Client: This site on a bacterial Nif11 domain-containing protein mixes greasy side chains with charged ones. A binder must cover the former while compensating any polar groups it strips of water.

The target: MTVANAQTFIKRGLIDSELRARLNRASDSGEIQKILEEENMGFTPGEFDEAFHHALTDCQTTDAANQTKEFKGWWDLLFQTF

The starting 90-residue minibinder: SPSRKRELKRALRILFSILIQLDAGDEDSPFSPKEIASIAAELREAAKLIGEDADEDDIEEAIRKDPADLRRFIQKLIKKAKKELEEEED

A model of the two together, with the target as the first chain:
Amino acid sequence: MTVANAQTFIKRGLIDSELRARLNRASDSGEIQKILEEENMGFTPGEFDEAFHHALTDCQTTDAANQTKEFKGWWDLLFQTF
Amino acid sequence: SPSRKRELKRALRILFSILIQLDAGDEDSPFSPKEIASIAAELREAAKLIGEDADEDDIEEAIRKDPADLRRFIQKLIKKAKKELEEEED
Repeated sequence: MTVANAQTFIKRGLIDSELRARLNRASDSGEIQKILEEENMGFTPGEFDEAFHHALTDCQTTDAANQTKEFKGWWDLLFQTF
Repeated sequence: SPSRKRELKRALRILFSILIQLDAGDEDSPFSPKEIASIAAELREAAKLIGEDADEDDIEEAIRKDPADLRRFIQKLIKKAKKELEEEED
């Protein structure tokens, strides 16, 4: 459980459609956590928030920032749809 | 209706995931035929959940030739789903 794990998740989640598809099929937060732990990417909600801010700060273009915000939107929706 | 809310939220999570995937593609890293078919199938399913029709062949062609138009279609679906979701909460 680290901020570094959350940073890794954001980087992978932006490009790895199979990972997103696995997470989209999850029925509860326990399944999400299990998938992340299998991938050695466990983190807390606070660690995700910190990683998200780091990712936004690293963006060089408006397009990159918008993509990062889209990812967070998707991530937040997962927990709203159980 | 709780069932309808769940459908709309599921459609939204799929649509946002597709936008992320479309933004990852460019001339240096084009999608494979298998990826294109998968995106098209997912978008058709999400549209169906919202009550819209989408032809998978038309979607596949848009991924290859006019991704901006496809993004606009997806954004329209997102807007419709969010509006309907607000109405369901009343």

Consultant: All structures and binding outcomes here are computed predictions, not measurements. The binder initially relies on its first helix, where Phe16 and Ile20 meet a hydrophobic patch around target Trp74, flanked by polar contacts.

Client: Would you expect Arg13→Tyr with Asp23→Glu to help the binder engage?

Consultant: No, they should hinder it. Arg13 hydrogen-bonds to the backbone of target Asn24, Leu78 and Thr81, and Asp23 touches target Gln67. The variant has no reliable pose, and neither substitution can be singled out.

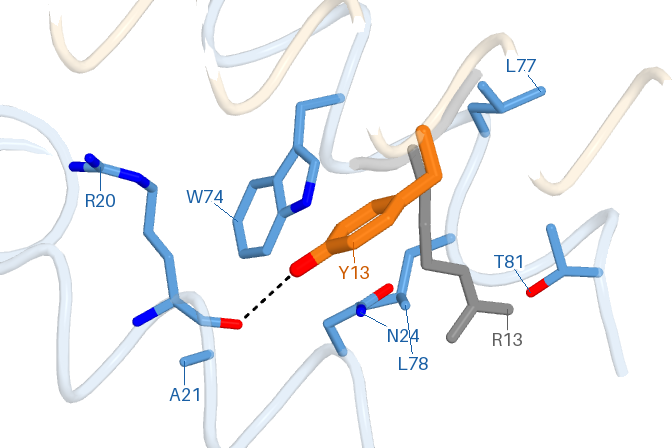
Arg13→Tyr near target Asn24, Leu78 and Thr81, with the old side chain gray, the new orange and target residues blue. Dashes in these pictures mark polar contacts in a single prediction; only those that persist from model to model count as bonds in the text.

Client: Is weaker binding predicted for Ile20→Tyr than for the start?

Consultant: Yes, far weaker binding is predicted. Ile20 nestles among target Leu14, Arg20, Glu70, Phe71 and Trp74. Tyrosine is probably too bulky, and no convincing complex emerges.

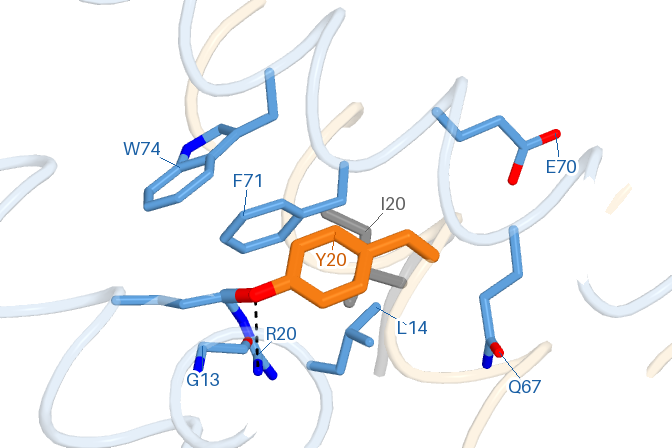
Ile20→Tyr amid target Leu14, Phe71 and Trp74.

Client: Imagine the start with Leu12→Trp, Gly25→Ser, Asp26→Gly and Lys79→Arg. How would predicted affinity compare?

Consultant: Predicted affinity is much higher, making this the best design so far. Leu12 only grazes target Leu77, whereas tryptophan's broad ring rests on Leu77 and Thr81. Binder Lys9 also gains a hydrogen bond to the backbone of target Phe82. The other substitutions, in a loop and the fourth helix, make no lasting target contact, but credit belongs to the set.

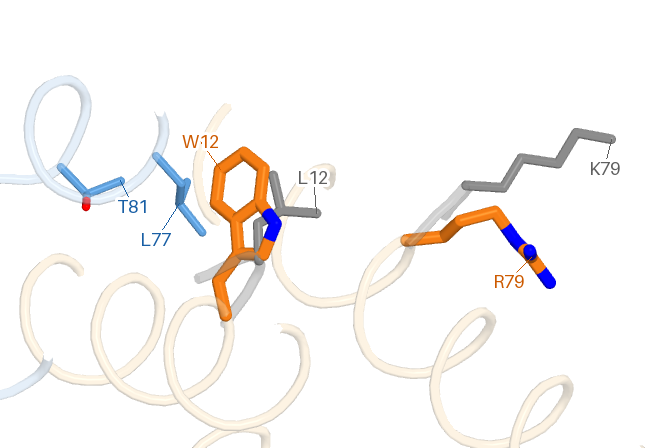
Leu12→Trp and Lys79→Arg, with target Leu77 and Thr81.

Client: Should adding Phe16→Ala help?

Consultant: Yes, it should, and it is kept. Phenylalanine touches target Glu70, Gly73, Trp74 and Leu77; alanine touches only Trp74. Lost contacts don't explain a gain, though a smaller side chain may let the helix settle more comfortably.

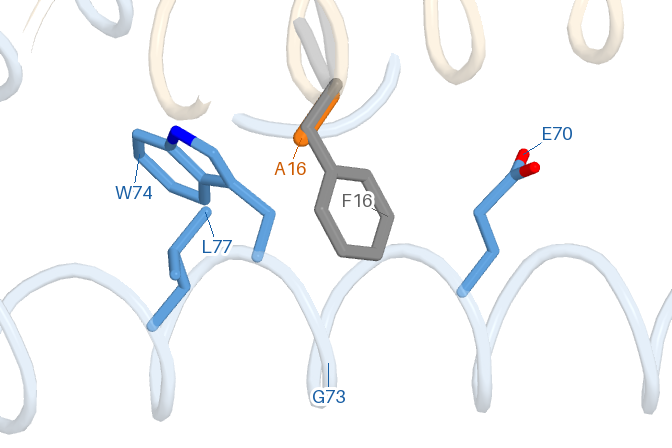
Phe16→Ala facing target Glu70, Gly73, Trp74 and Leu77.

Client: Would a variant with Trp12→Leu, Gln21→Asn, Asp23→Pro and Asp28→Glu be expected to bind less well than the best design so far?

Consultant: No, comparable binding is expected, and these substitutions are not adopted. Leu12 still meets target Leu77. Asn21 keeps the hydrogen bond to target Arg20 and adds one to the Leu14 backbone, perhaps offsetting Pro23's lost bond to target Gln67. Loop position 28 stays uninvolved.

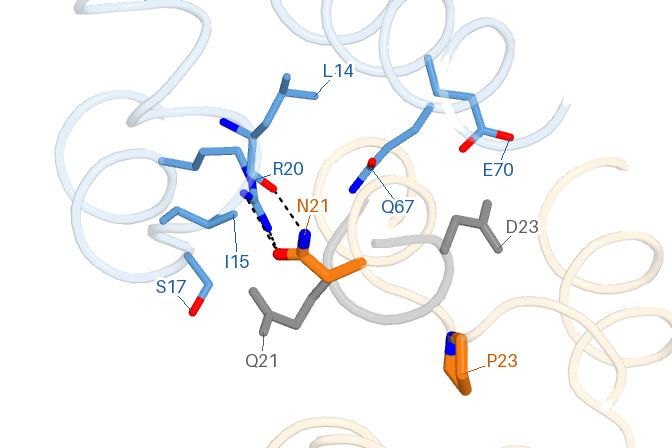
Gln21→Asn and Asp23→Pro near target Leu14, Arg20 and Gln67.

Client: Imagine Arg13→Tyr alone. How would modelled affinity compare?

Consultant: It is predicted to be far lower, with no dependable pose. In the best design so far, Arg13 bonds to the backbone of target Asn24, Ala26, Leu78 and Thr81. Tyrosine's lone hydroxyl presumably cannot replace arginine's fan of hydrogen-bond donors.

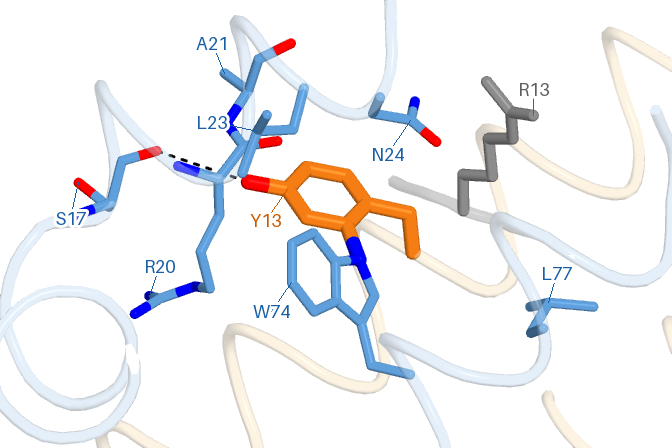
Arg13→Tyr beside target Asn24, Trp74 and Leu77.

Client: Would you expect Arg10→Ser to help?

Consultant: No, predicted engagement seems unaffected. Neither side chain holds on to the target, and Arg10 stays.

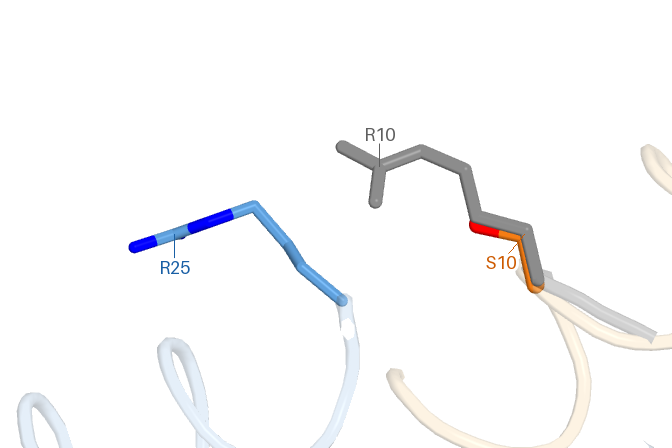
Arg10→Ser, with target Arg25.

Client: Is a variant with Arg13→Gln, Ala16→Gln, Ile20→Ser and Glu42→Tyr predicted to bind less well?

Consultant: Yes, much weaker binding is expected, and its placement is uncertain. Losing both Arg13's hydrogen bonds and Ile20's packing is the likely cause, though Ala16 also contacts target Trp74. Glu42, on the second helix, merely brushes target Ala21.

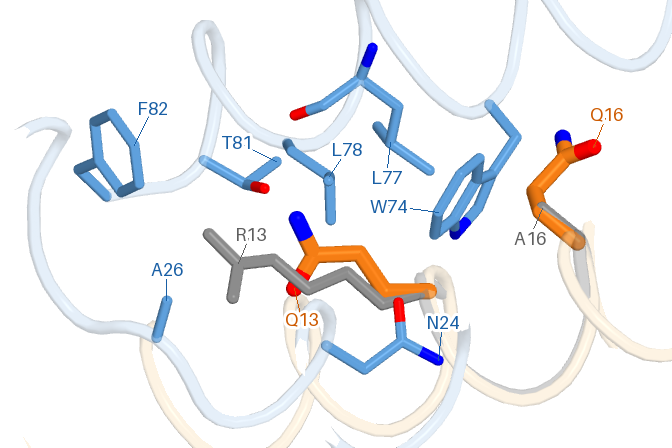
Arg13→Gln and Ala16→Gln, overlaid on the earlier pose, near target Asn24, Trp74 and Thr81.

Client: Suppose only Ile20→Asp is made. What happens to computed affinity?

Consultant: It is predicted to fall sharply, leaving no credible pose. Aspartate would put a charge against target Leu14, Phe71 and Trp74, and near Glu70, probably at a heavy cost in lost hydration.

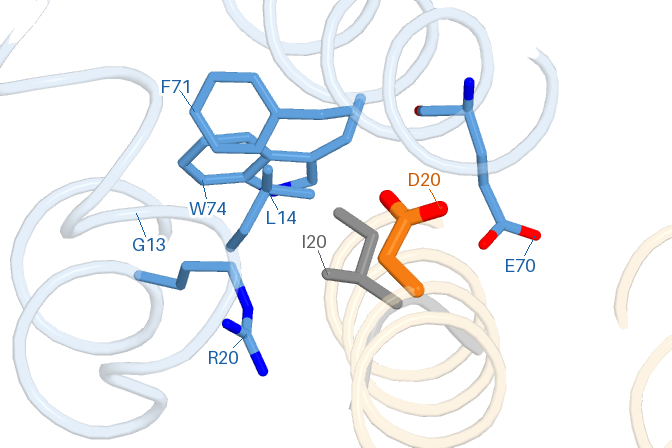
Ile20→Asp, overlaid on the earlier pose, among target Leu14, Glu70, Phe71 and Trp74.

Client: Should Lys9→Leu with Trp12→Leu help engagement?

Consultant: No, they should hinder it greatly. Leu9 touches target Gln80 and Thr81 but cannot donate lysine's hydrogen bond to Phe82, and binder Arg13 loses its bonds to the backbone of target Leu78 and Thr81. Leu12 still reaches target Leu77 and is tolerated in an earlier combination, so suspicion falls on position 9.

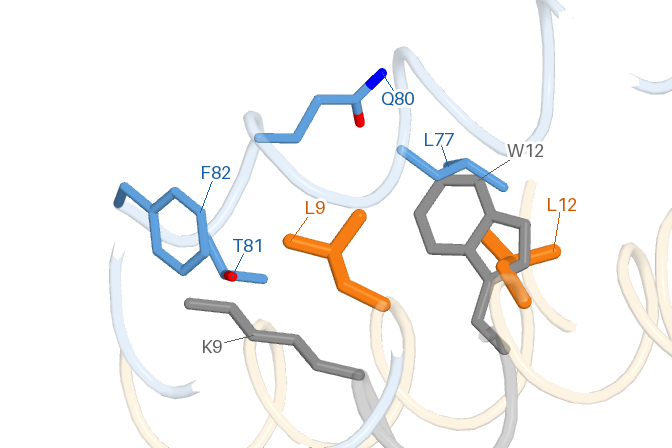
Lys9→Leu and Trp12→Leu near target Leu77, Gln80, Thr81 and Phe82.

Client: Would weaker binding be expected with Gln21→Asp and Ala24→Met?

Consultant: No, better binding is predicted, and both are carried forward. Asp21 turns a hydrogen bond with target Arg20 into a salt bridge. Ala24 scarcely reaches target Leu14, while the longer, flexible methionine lies against Leu14 and Gln67. Either or both could supply the gain.

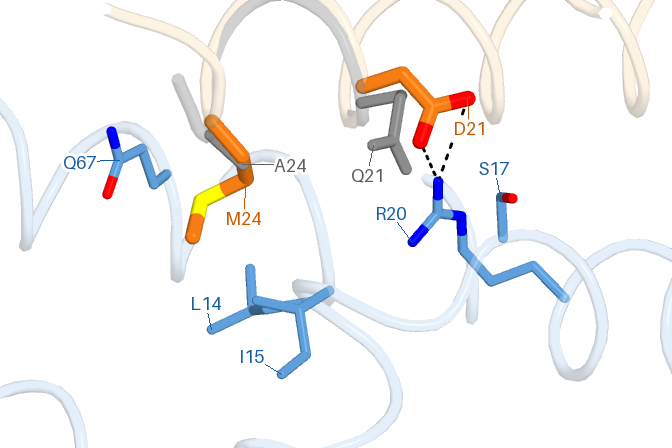
Gln21→Asp and Ala24→Met beside target Leu14, Arg20 and Gln67.

Client: Imagine that design with just Leu19→Met. How does it compare?

Consultant: Predicted affinity is roughly unchanged. Both side chains only skim target Glu70, and Leu19 remains.

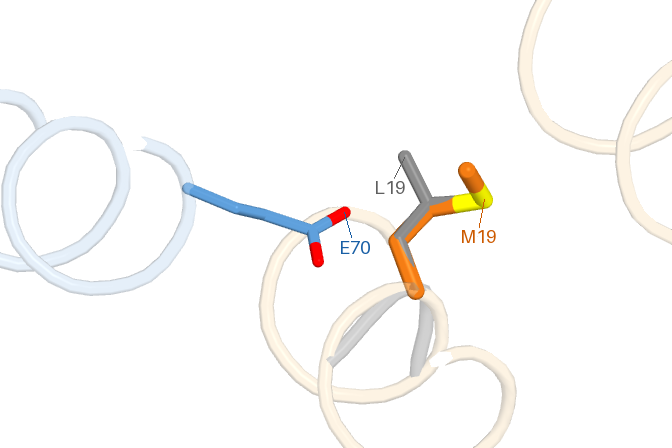
Leu19→Met next to target Glu70.

Client: Would you expect Ile14→Pro with Leu19→Lys to help?

Consultant: No, they should hinder engagement badly. Lys19 gains a salt bridge to target Glu70, but Lys9 lets go of target Phe82, and Trp12 of target Thr81. Position 14 hardly touches target Asn24 either way, so proline may act by distorting the helix, as it lacks a backbone amide hydrogen.

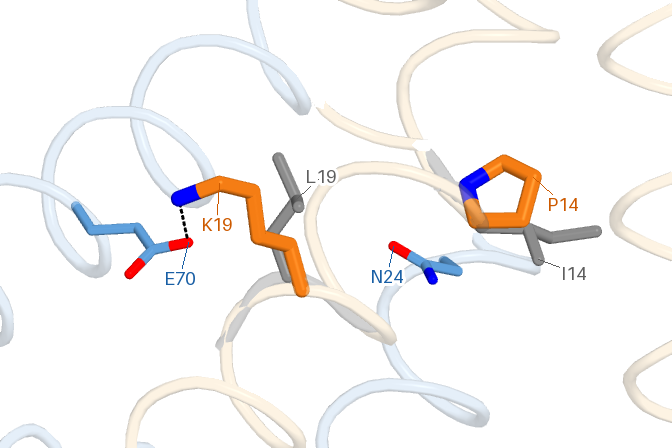
Leu19→Lys and Ile14→Pro, with target Asn24 and Glu70.

Client: Would Lys9→Asn, Arg13→Phe, Asp21→Glu and Met24→Leu be expected to weaken binding?

Consultant: Yes, far weaker binding is predicted, with no trustworthy pose. All four positions contact the target in the best design so far. Phenylalanine cannot supply Arg13's side-chain hydrogen bonds, a plausible cause that this variant doesn't isolate.

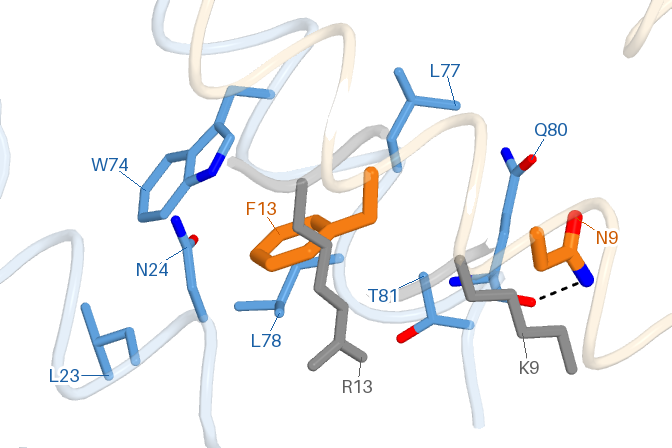
Arg13→Phe and Lys9→Asn near target Asn24, Leu78 and Thr81.

Client: Picture Lys9→Leu with Met24→Thr. How would predicted affinity compare?

Consultant: Modelled affinity is much lower. Leu9 trades target Thr81 and Phe82 for Gln80, and the shorter Thr24 keeps target Leu14 but loses Gln67. Binder Trp12 and Arg13 also shed contacts, suggesting that both ends of the interface loosen.

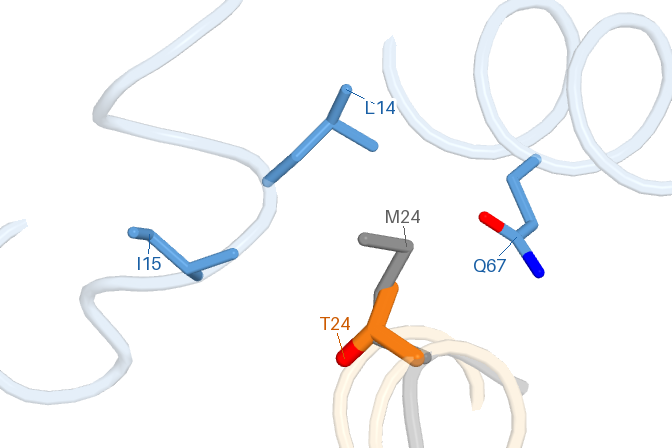
Met24→Thr beside target Leu14, Ile15 and Gln67.

Client: Should Lys9→Arg, Arg13→Lys, Leu19→Phe and Ile20→Leu help?

Consultant: No, they should hinder engagement severely. Arg9 bonds to target Gln80 instead of Phe82, Lys13 reaches the target backbone only at Asn24, and Leu20 loses target Glu70 and Trp74. Phe19's new packing against target Glu70 doesn't compensate. Preserving charge and greasiness without shape seems insufficient.

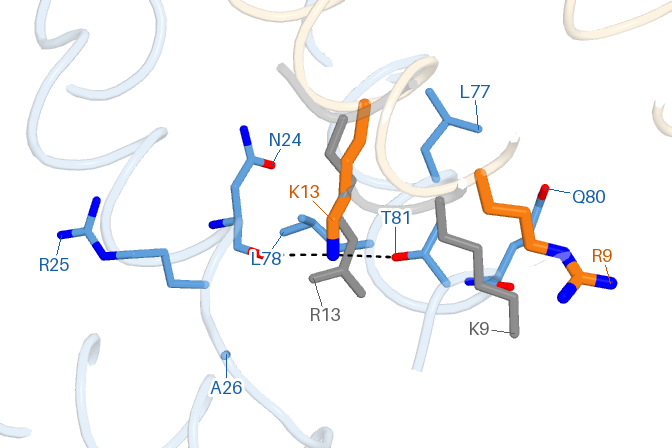
Arg13→Lys and Lys9→Arg near target Asn24, Gln80 and Thr81.

Client: Would a variant with Ala16→Pro, Ile20→Asn, Asp21→Glu and Met24→His be expected to bind less well?

Consultant: Yes, a large loss is predicted, and no pose is well defined. Proline may bend the helix where Ala16 meets target Trp74, while asparagine brings a polar amide into Ile20's greasy pocket. The four effects can't be separated.

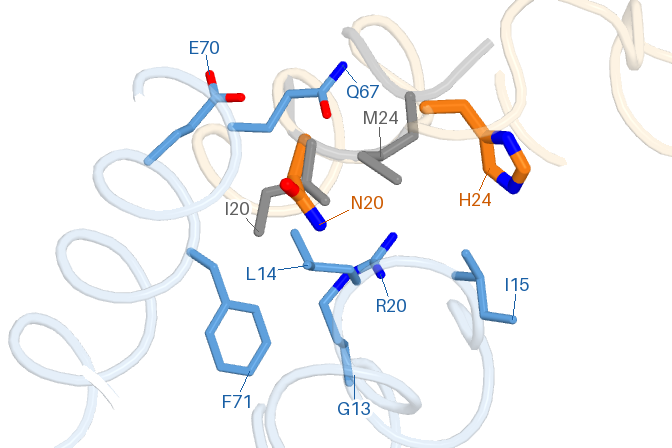
Ile20→Asn and Met24→His, overlaid on the earlier pose, near target Leu14, Gln67 and Phe71.

Client: Imagine only Arg13→Lys and Met24→Leu. Where would modelled affinity stand?

Consultant: Far lower, by prediction. Lys13 keeps the bond to target Asn24's backbone but loses those to Ala26, Leu78 and Thr81, probably because one amine cannot span what arginine's guanidinium does. Leu24 meanwhile leaves target Leu14 and Gln67 for Ile15, so it may share the blame.

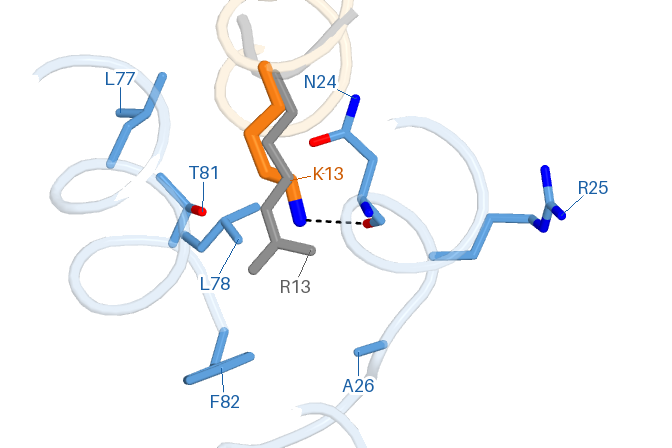
Arg13→Lys among target Asn24, Ala26, Leu78 and Thr81.

Client: Would you expect Arg13→Asp, Leu19→Glu, Asp21→Leu and Asp23→Glu to help?

Consultant: No, they should hinder engagement greatly, and the binder finds no clear seat. Asp13 cannot donate arginine's hydrogen bonds, Leu21 cannot form a salt bridge with target Arg20, and both glutamates may repel target Glu70.

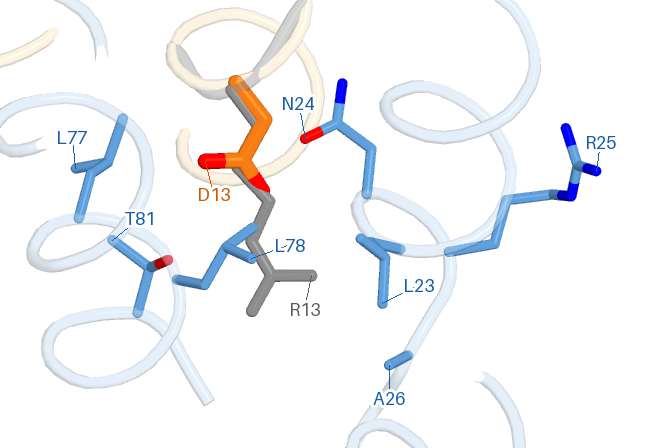
Arg13→Asp, overlaid on the earlier pose, near target Asn24, Ala26, Leu78 and Thr81.

Client: Which design is best overall?

Consultant: The one carrying Leu12→Trp, Phe16→Ala, Gln21→Asp, Ala24→Met, Gly25→Ser, Asp26→Gly and Lys79→Arg. It is predicted to bind far better than the start, through a confidently modelled interface.

Its sequence: SPSRKRELKRAWRILASILIDLDMSGEDSPFSPKEIASIAAELREAAKLIGEDADEDDIEEAIRKDPADLRRFIQKLIRKAKKELEEEED

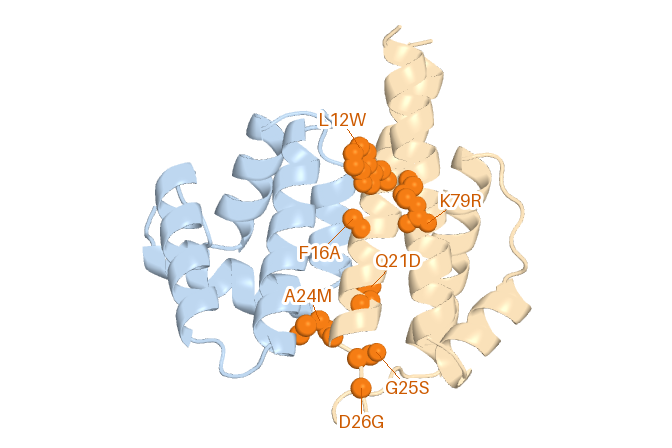
The whole final complex, with the target pale blue, the binder pale orange and side chains that differ from the start as orange spheres.

Client: What does this target want from a binder?

Consultant: The predictions favor one helix with two anchors: Arg13, donating hydrogen bonds to the target backbone, and Ile20, fitting among target Leu14, Phe71 and Trp74. Between them, small Ala16 is preferred to phenylalanine. With support only from combined substitutions, they also favor Lys9 reaching target Phe82, acidic Asp21 opposite target Arg20, flexible Met24 over target Leu14 and Gln67, and, less certainly, Trp12 on target Leu77.

They disfavor replacing Arg13, apparently even with lysine, putting bulky or polar residues at position 20, and probably proline in mid-helix. Binder positions 10 and 19 look more forgiving, accepting serine and methionine respectively.